Mutations in a minibinder designed against a phosphoribosyltransferase domain

The target is a phosphoribosyltransferase domain-containing protein from a Magnetococcales bacterium. Its site comprises one face of a helix and the neighbouring strands and loops. All structures and changes in binding described here are predictions, not measurements.

Target sequence: MMVRNKQSEPLAEMRPLIDQEHLQSCITEIARMILIDFANGHHSGHSPVIVVAMKSGFMFAADLLKALNQPWPVVFAWPRQDGIPMVIEGETLIRGRDVIVVDALMDSGGSQKRLHAWLMQHHAASVRFAILLHKTVDPSVLVPVFYLGFEVPDVRLVGYGLDEEQEYRGMAAVHTWWQQA

Starting binder sequence: MSKEYRKRQVKYLERIAKKPEITKEDVKFKVEIYERFVKVYDPDDPEVRKKLEIIKEIIEKAVESLLKQ

Folding the sequences together gives this model.
Amino acid sequence: MMVRNKQSEPLAEMRPLIDQEHLQSCITEIARMILIDFANGHHSGHSPVIVVAMKSGFMFAADLLKALNQPWPVVFAWPRQDGIPMVIEGETLIRGRDVIVVDALMDSGGSQKRLHAWLMQHHAASVRFAILLHKTVDPSVLVPVFYLGFEVPDVRLVGYGLDEEQEYRGMAAVHTWWQQA
Amino acid sequence: MSKEYRKRQVKYLERIAKKPEITKEDVKFKVEIYERFVKVYDPDDPEVRKKLEIIKEIIEKAVESLLKQ
């Protein structure tokens, strides 16, 4: 798919990578795995807390939460310029809880590692990640990704919450995006 | 678990297991991810079973290396 710029800028080209049907099937599988993990006995005595990595994670999180269909707490993490995440209205909910971070895209893992560290500093009992798309970049850091959607090429991605200049977030599928010379 | 999803997860586990360790926490994460997956794994695919045995051996060697430090 080609996207034209009205101002005669270089043309951007988009190509479907993961369609809506495959995304939803995958999210159903991730939800099932999460439900199995928390049905088999964590000693916290509490439900997990869902931490949604904003903004790109919002569509993945919405569909995942619908598939889970549980009354579990949901809080949001926002990136800051200093690299320290801000978890809105959730700091007291983290202590002593199993945390599932829901994040649309992991490339090098730096932002995920910082959020993991922040959650551990706030005394989460455990932290695990549900990552919809993981780029295969080298080197990358490890975080506990228990629920992975897809491994994807290291190219610009848009759609399903992912943006270019705040555009494309609302598209139902994930696309590769690049600008022609 | 669908066969397609399972195969993607095994491929990911293999990539993780082969990734060089930078910290002690890397080994911990590898063990945790592997142990969680085998808890729910359906063992009816011999190719998947063989790959999981190889992945297990790689992770066990990483744990042994960590314990020698």

The 69-residue binder uses two helices to meet the target's helix around E29–D37 and its H134–E151 stretch. Each variant is made from, and compared with, the best design so far, called the reference. Mutations always refer to the binder.

The I16T+F29L+V40A variant changes I16, which rests on target L142, F29, which covers L142–P144, and V40, which touches target M33. It is thought to be better able to bind the target. T16 only grazes V141, L29 lies against P144 and F146, and A40 keeps the M33 contact while its backbone hydrogen-bonds to target R32. Binder E32 also gains a salt bridge to R128. Smaller side chains may let the helices settle more closely, though no mutation can be credited alone. This variant becomes the reference.

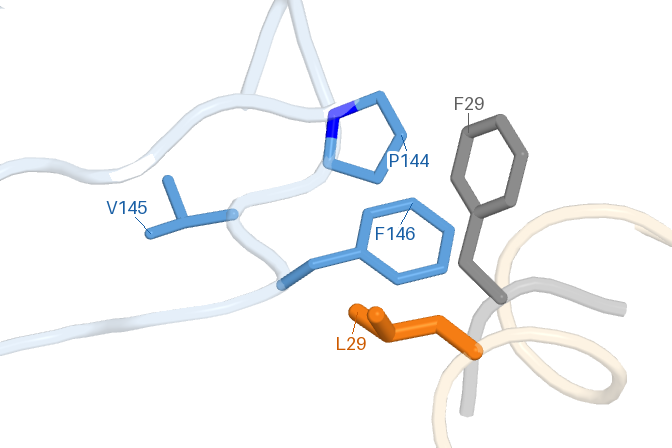
F29L beside target P144, V145 and F146, with the old side chain (gray) overlaid on the pose of the new one (orange) and target residues in blue. The close-ups each come from a single predicted structure, whose polar contacts are dashed; the text goes by what most predictions agree on, which may be fewer bonds.

In R15K+L29F, the original R15 touches target T136 and pairs with E151, while L29 contacts P144 and F146. The modelled complex binds less tightly than the reference. K15 keeps the salt bridge and F29 adds V145, but the pose shifts, and binder R8 loses F150 while Q9 loses its hydrogen bond to the L148 backbone. The displaced first helix may explain the cost.

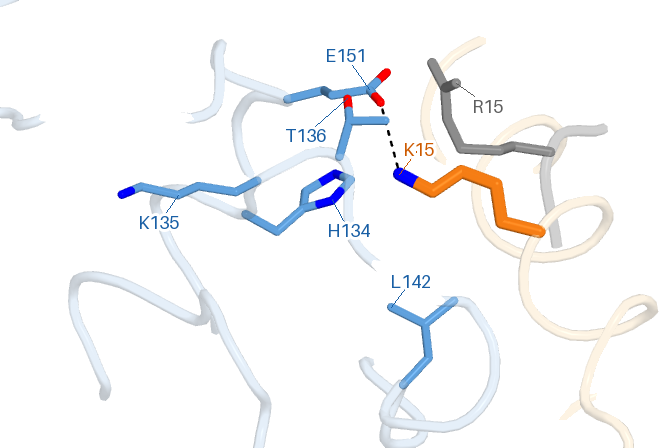
R15K with target H134, T136, L142 and E151.

K19W+E32M replaces a loop lysine that skims target P139 and V141, and the glutamate that pairs with R128 and leans on F146. The predicted interaction suffers greatly. W19 reaches P139 and L142, and M32 touches H42 and F146, but methionine cannot form the salt bridge. The added nonpolar contact probably fails to make up for that charge pair.

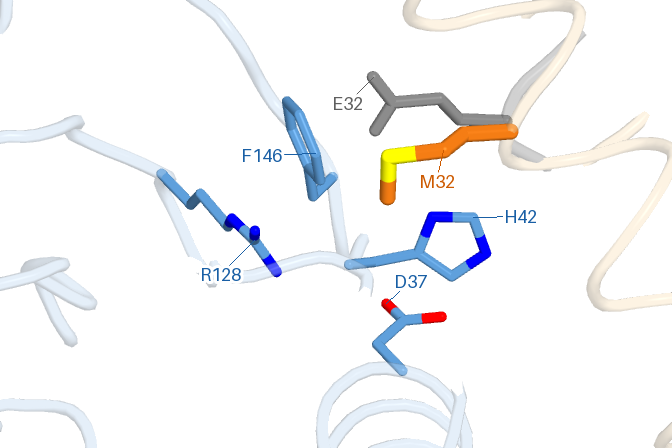
E32M with target D37, H42, R128 and F146.

S2K+L29R+A40V alters S2, hydrogen-bonded to target E29, along with L29 on P144 and F146 and A40 against the target helix. Given these mutations, the binder will likely bind much worse. K2 loses the hydrogen bond and brings a positive charge near target R32, which may repel it. Binder R29 keeps the leucine's contacts, while V40 adds target I36 but loses the backbone bond to R32.

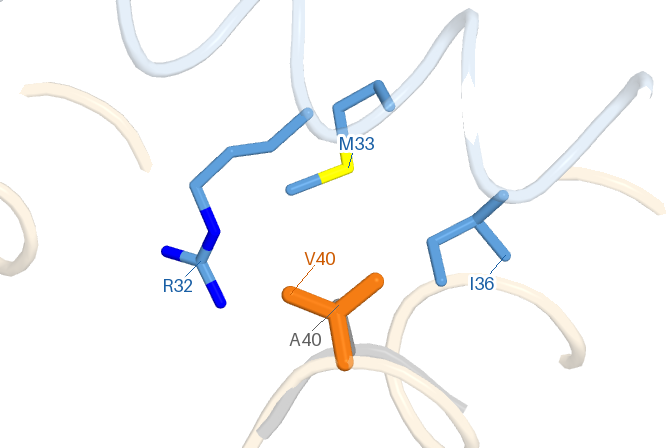
A40V with target R32, M33 and I36.

L29M+A40V again changes the leucine on P144 and F146 and the alanine beside target R32 and M33. In the model, this binder underperforms the reference. M29 touches the same residues as leucine, and V40 once more gains target I36 at the expense of the R32 bond. Branched valine may hold the end of the helix too far from the target.

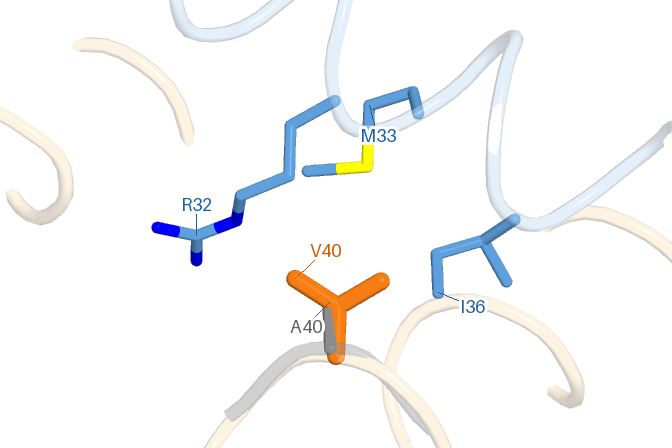
A40V, as modelled alongside L29M, with target R32, M33 and I36.

In K11L+I33V+R36K, K11 and I33 make only glancing contact with target E151 and F146, respectively. R36 lies against target M33 and Y147, pairs with D37 and hydrogen-bonds to the F146 backbone. By the model's reckoning, the variant is a far weaker binder. No reliable pose emerges, so its contacts are unknown. Lysine keeps the charge but plausibly cannot bridge these partners as arginine's broad guanidinium group does.

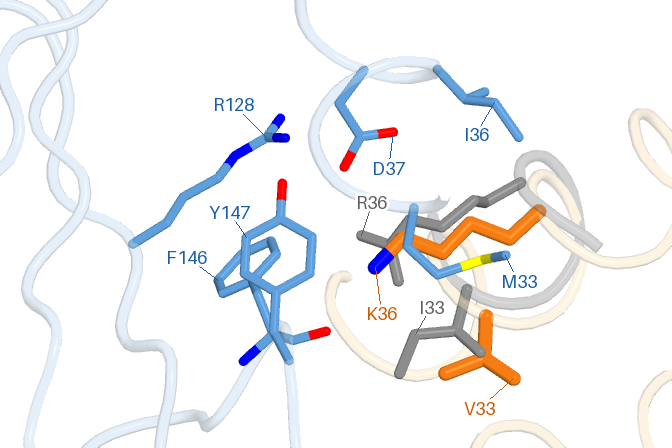
R36K and I33V overlaid on the reference pose, with target M33, D37, R128, F146 and Y147.

K39F+Y41K replaces K39, which rests on target I36, and Y41, which touches target M33 and hydrogen-bonds to E29. The variant is thought to be much less able to bind, and the model cannot place it with confidence. Losing the tyrosine's ring and hydroxyl may loosen this end of the interface, although the bulk of F39 could also contribute.

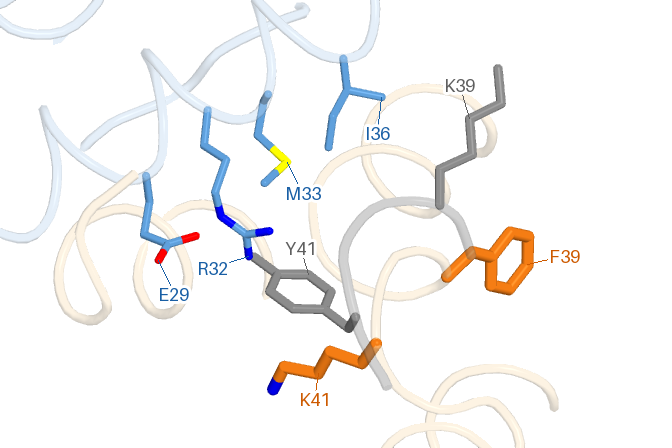
Y41K and K39F overlaid on the reference pose, with target E29, R32, M33 and I36.

L29Q+K39R changes the leucine on target P144 and F146 and the lysine on target I36. The complex is predicted to bind more tightly than the reference. Q29 keeps both contacts and adds a hydrogen bond to the V145 backbone, while R39 stays on I36. Binder Y12 gives up its own bond to V145 but gains H134, and T16 settles onto V141. Glutamine seems to suit a loop that offers both nonpolar side chains and an accessible backbone. This variant becomes the reference.

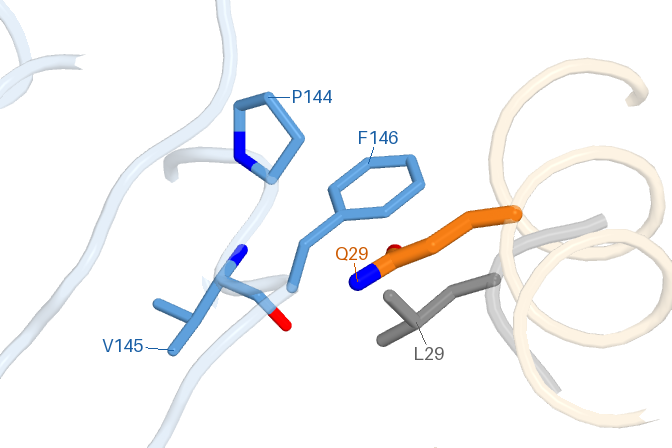
L29Q with target P144, V145 and F146.

D26L+Q29M replaces D26, which has no lasting target contact, and the glutamine bonded to the V145 backbone. The computed interaction suffers severely. L26 now lies on L142 and P144, but M29 cannot make the hydrogen bond, and binder R36 and R39 both leave target I36. The new hydrophobic contact probably cannot offset a lost polar anchor and a less well seated second helix.

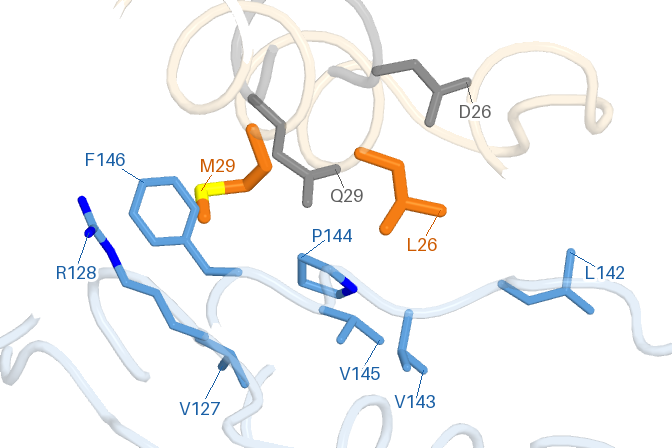
Q29M and D26L with target R128 and L142–F146.

S2H+Y12S+R36N changes S2, bonded to target E29, Y12, which covers H134, V145 and L148, and R36, the partner of D37. With these mutations the binder will likely bind far worse. The pose is too uncertain to interpret. Serine and asparagine are probably too short to replace the ring and the long cation, so both helices may lose support at once.

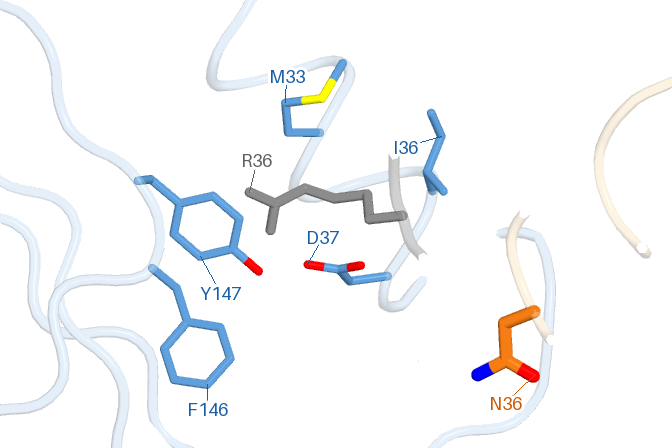
R36N overlaid on the reference pose, with target M33, I36, D37, F146 and Y147.

Y12K+E32K+I33P removes the same tyrosine from H134, V145 and L148, the glutamate paired with R128, and the isoleucine on F146. The binder is predicted to fall far short of the reference and has no dependable pose. Each mutation is a plausible cause: K12 lacks the ring, K32 would face a like charge, and proline tends to break a helix.

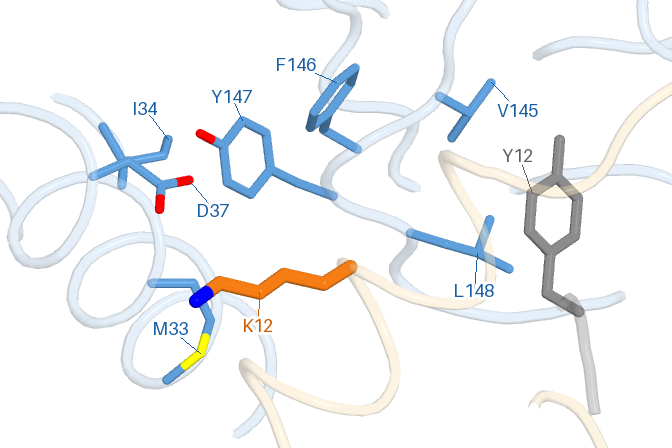
Y12K overlaid on the reference pose, with target M33, D37 and V145–L148.

T16I+R39K restores the starting residues where T16 touches target V141 and R39 touches target I36. By the model's reckoning, this is a much weaker binder. Neither new side chain holds a steady contact, binder S2 loses its bond to target E29, and Q29 loses both V145 and F146. Such scattered losses suggest that the whole binder sits less well, perhaps because isoleucine is too bulky here.

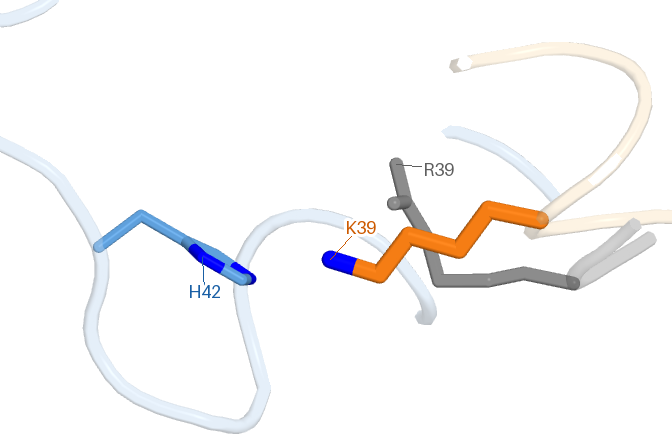
R39K near target H42, with the old binder overlaid on the new pose.

E4S+Y5K+R15Y changes E4, which grazes target H22, Y5, which lies across target C26, E29, I30 and M33, and R15, which pairs with E151. The variant is thought to be far less able to bind, and its position on the target is unresolved. Lysine probably covers the largely nonpolar helix face poorly, and neutral Y15 cannot keep the salt bridge.

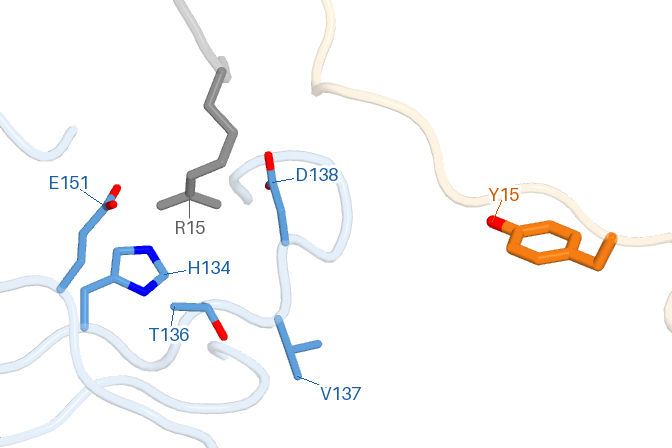
R15Y overlaid on the reference pose, with target H134, T136 and E151.

P20E+R39K replaces a loop proline that brushes target S140 and the arginine on target I36. The modelled complex binds about as tightly as the reference, which is retained. E20 makes no lasting contact, K39 stays on I36, and binder K11 gains a salt bridge to E151. Lysine thus seems acceptable at 39. Unless P20E masks a cost, this points to T16I as the liability in T16I+R39K, and to L29Q as the source of the gain in L29Q+K39R.

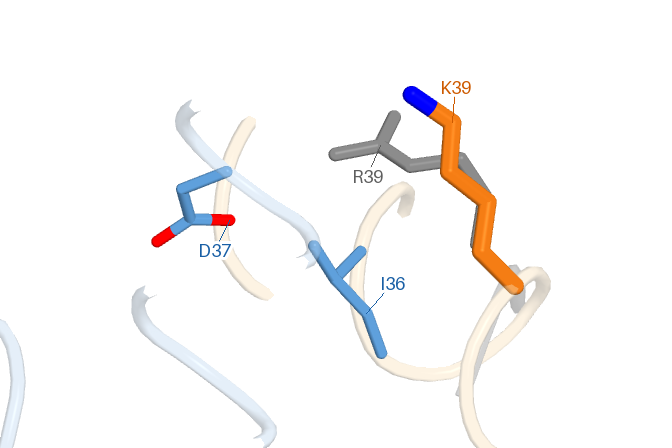
R39K with target I36 and D37.

Y5R+I33F alters the tyrosine spanning target C26, E29, I30 and M33 and the isoleucine on F146. The predicted interaction suffers heavily, and no trustworthy pose is found. Like lysine, arginine may be a poor substitute for a flat ring on this helix face, while phenylalanine could crowd F146.

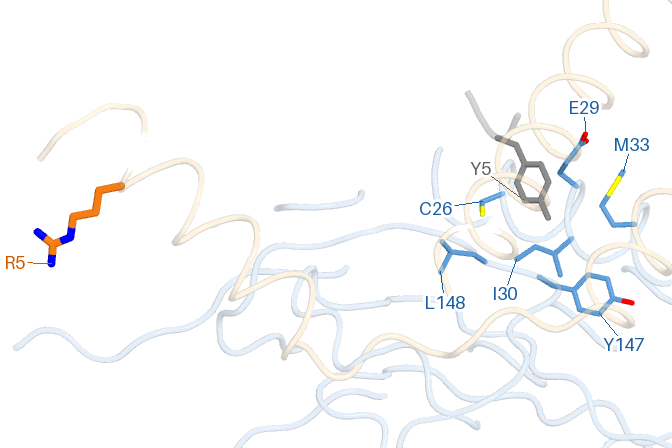
Y5R overlaid on the reference pose, with target C26, E29, I30 and M33.

R15V+R36F+R39S removes three arginines: R15, paired with target E151, R36, bonded to D37 and the F146 backbone, and R39, on target I36. Given these mutations, the binder will likely bind far worse. V15 touches V137, F36 keeps only target M33, and S39 hardly reaches I36. Binder K11 picks up E151, but this probably cannot compensate for the network lost around position 36.

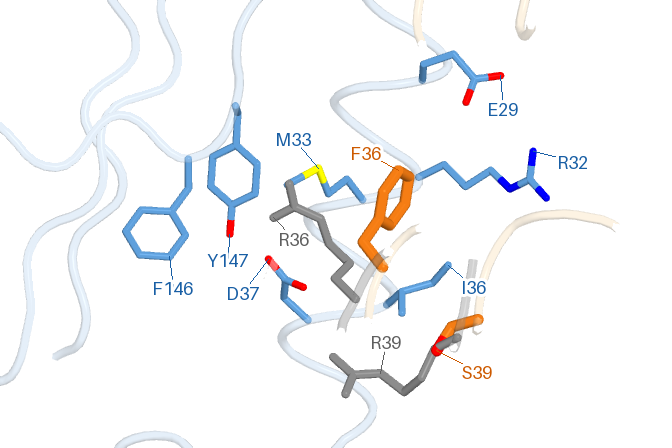
R36F and R39S with target M33, I36, D37, F146 and Y147.

The best design overall is the L29Q+K39R variant, which differs from the start by I16T+F29Q+K39R+V40A. It is predicted to bind far better than the starting binder, and its interface is modelled with confidence.

Final binder sequence: MSKEYRKRQVKYLERTAKKPEITKEDVKQKVEIYERFVRAYDPDDPEVRKKLEIIKEIIEKAVESLLKQ

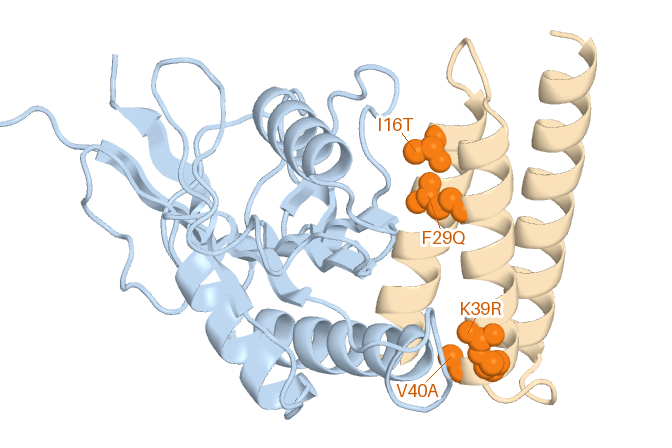
The final complex, with the target in pale blue, the binder in pale orange and the side chains that differ from the start as orange spheres.

The predictions favor a binder that combines close packing with well-placed polar partners. On the first helix, they favor tyrosines at 5 and 12, covering the target helix and the H134, V145 and L148 patch, and arginine at 15 for E151. S2, R8 and Q9 supply hydrogen bonds, and small threonine suits 16. On the second helix, they favor glutamine at 29 for the V145 backbone, glutamate at 32 for R128, isoleucine at 33 against F146, and arginine at 36 for D37 and the F146 backbone. Position 39 appears to accept arginine or lysine, followed by a compact alanine at 40 and tyrosine at 41 for target E29.

The predictions disfavor replacing the tyrosines with charged or short residues, trading salt bridges or backbone hydrogen bonds for extra hydrophobic contact, enlarging positions 16 and 40, and placing proline within a helix. Every variant combines mutations, so these preferences for individual positions remain inferences.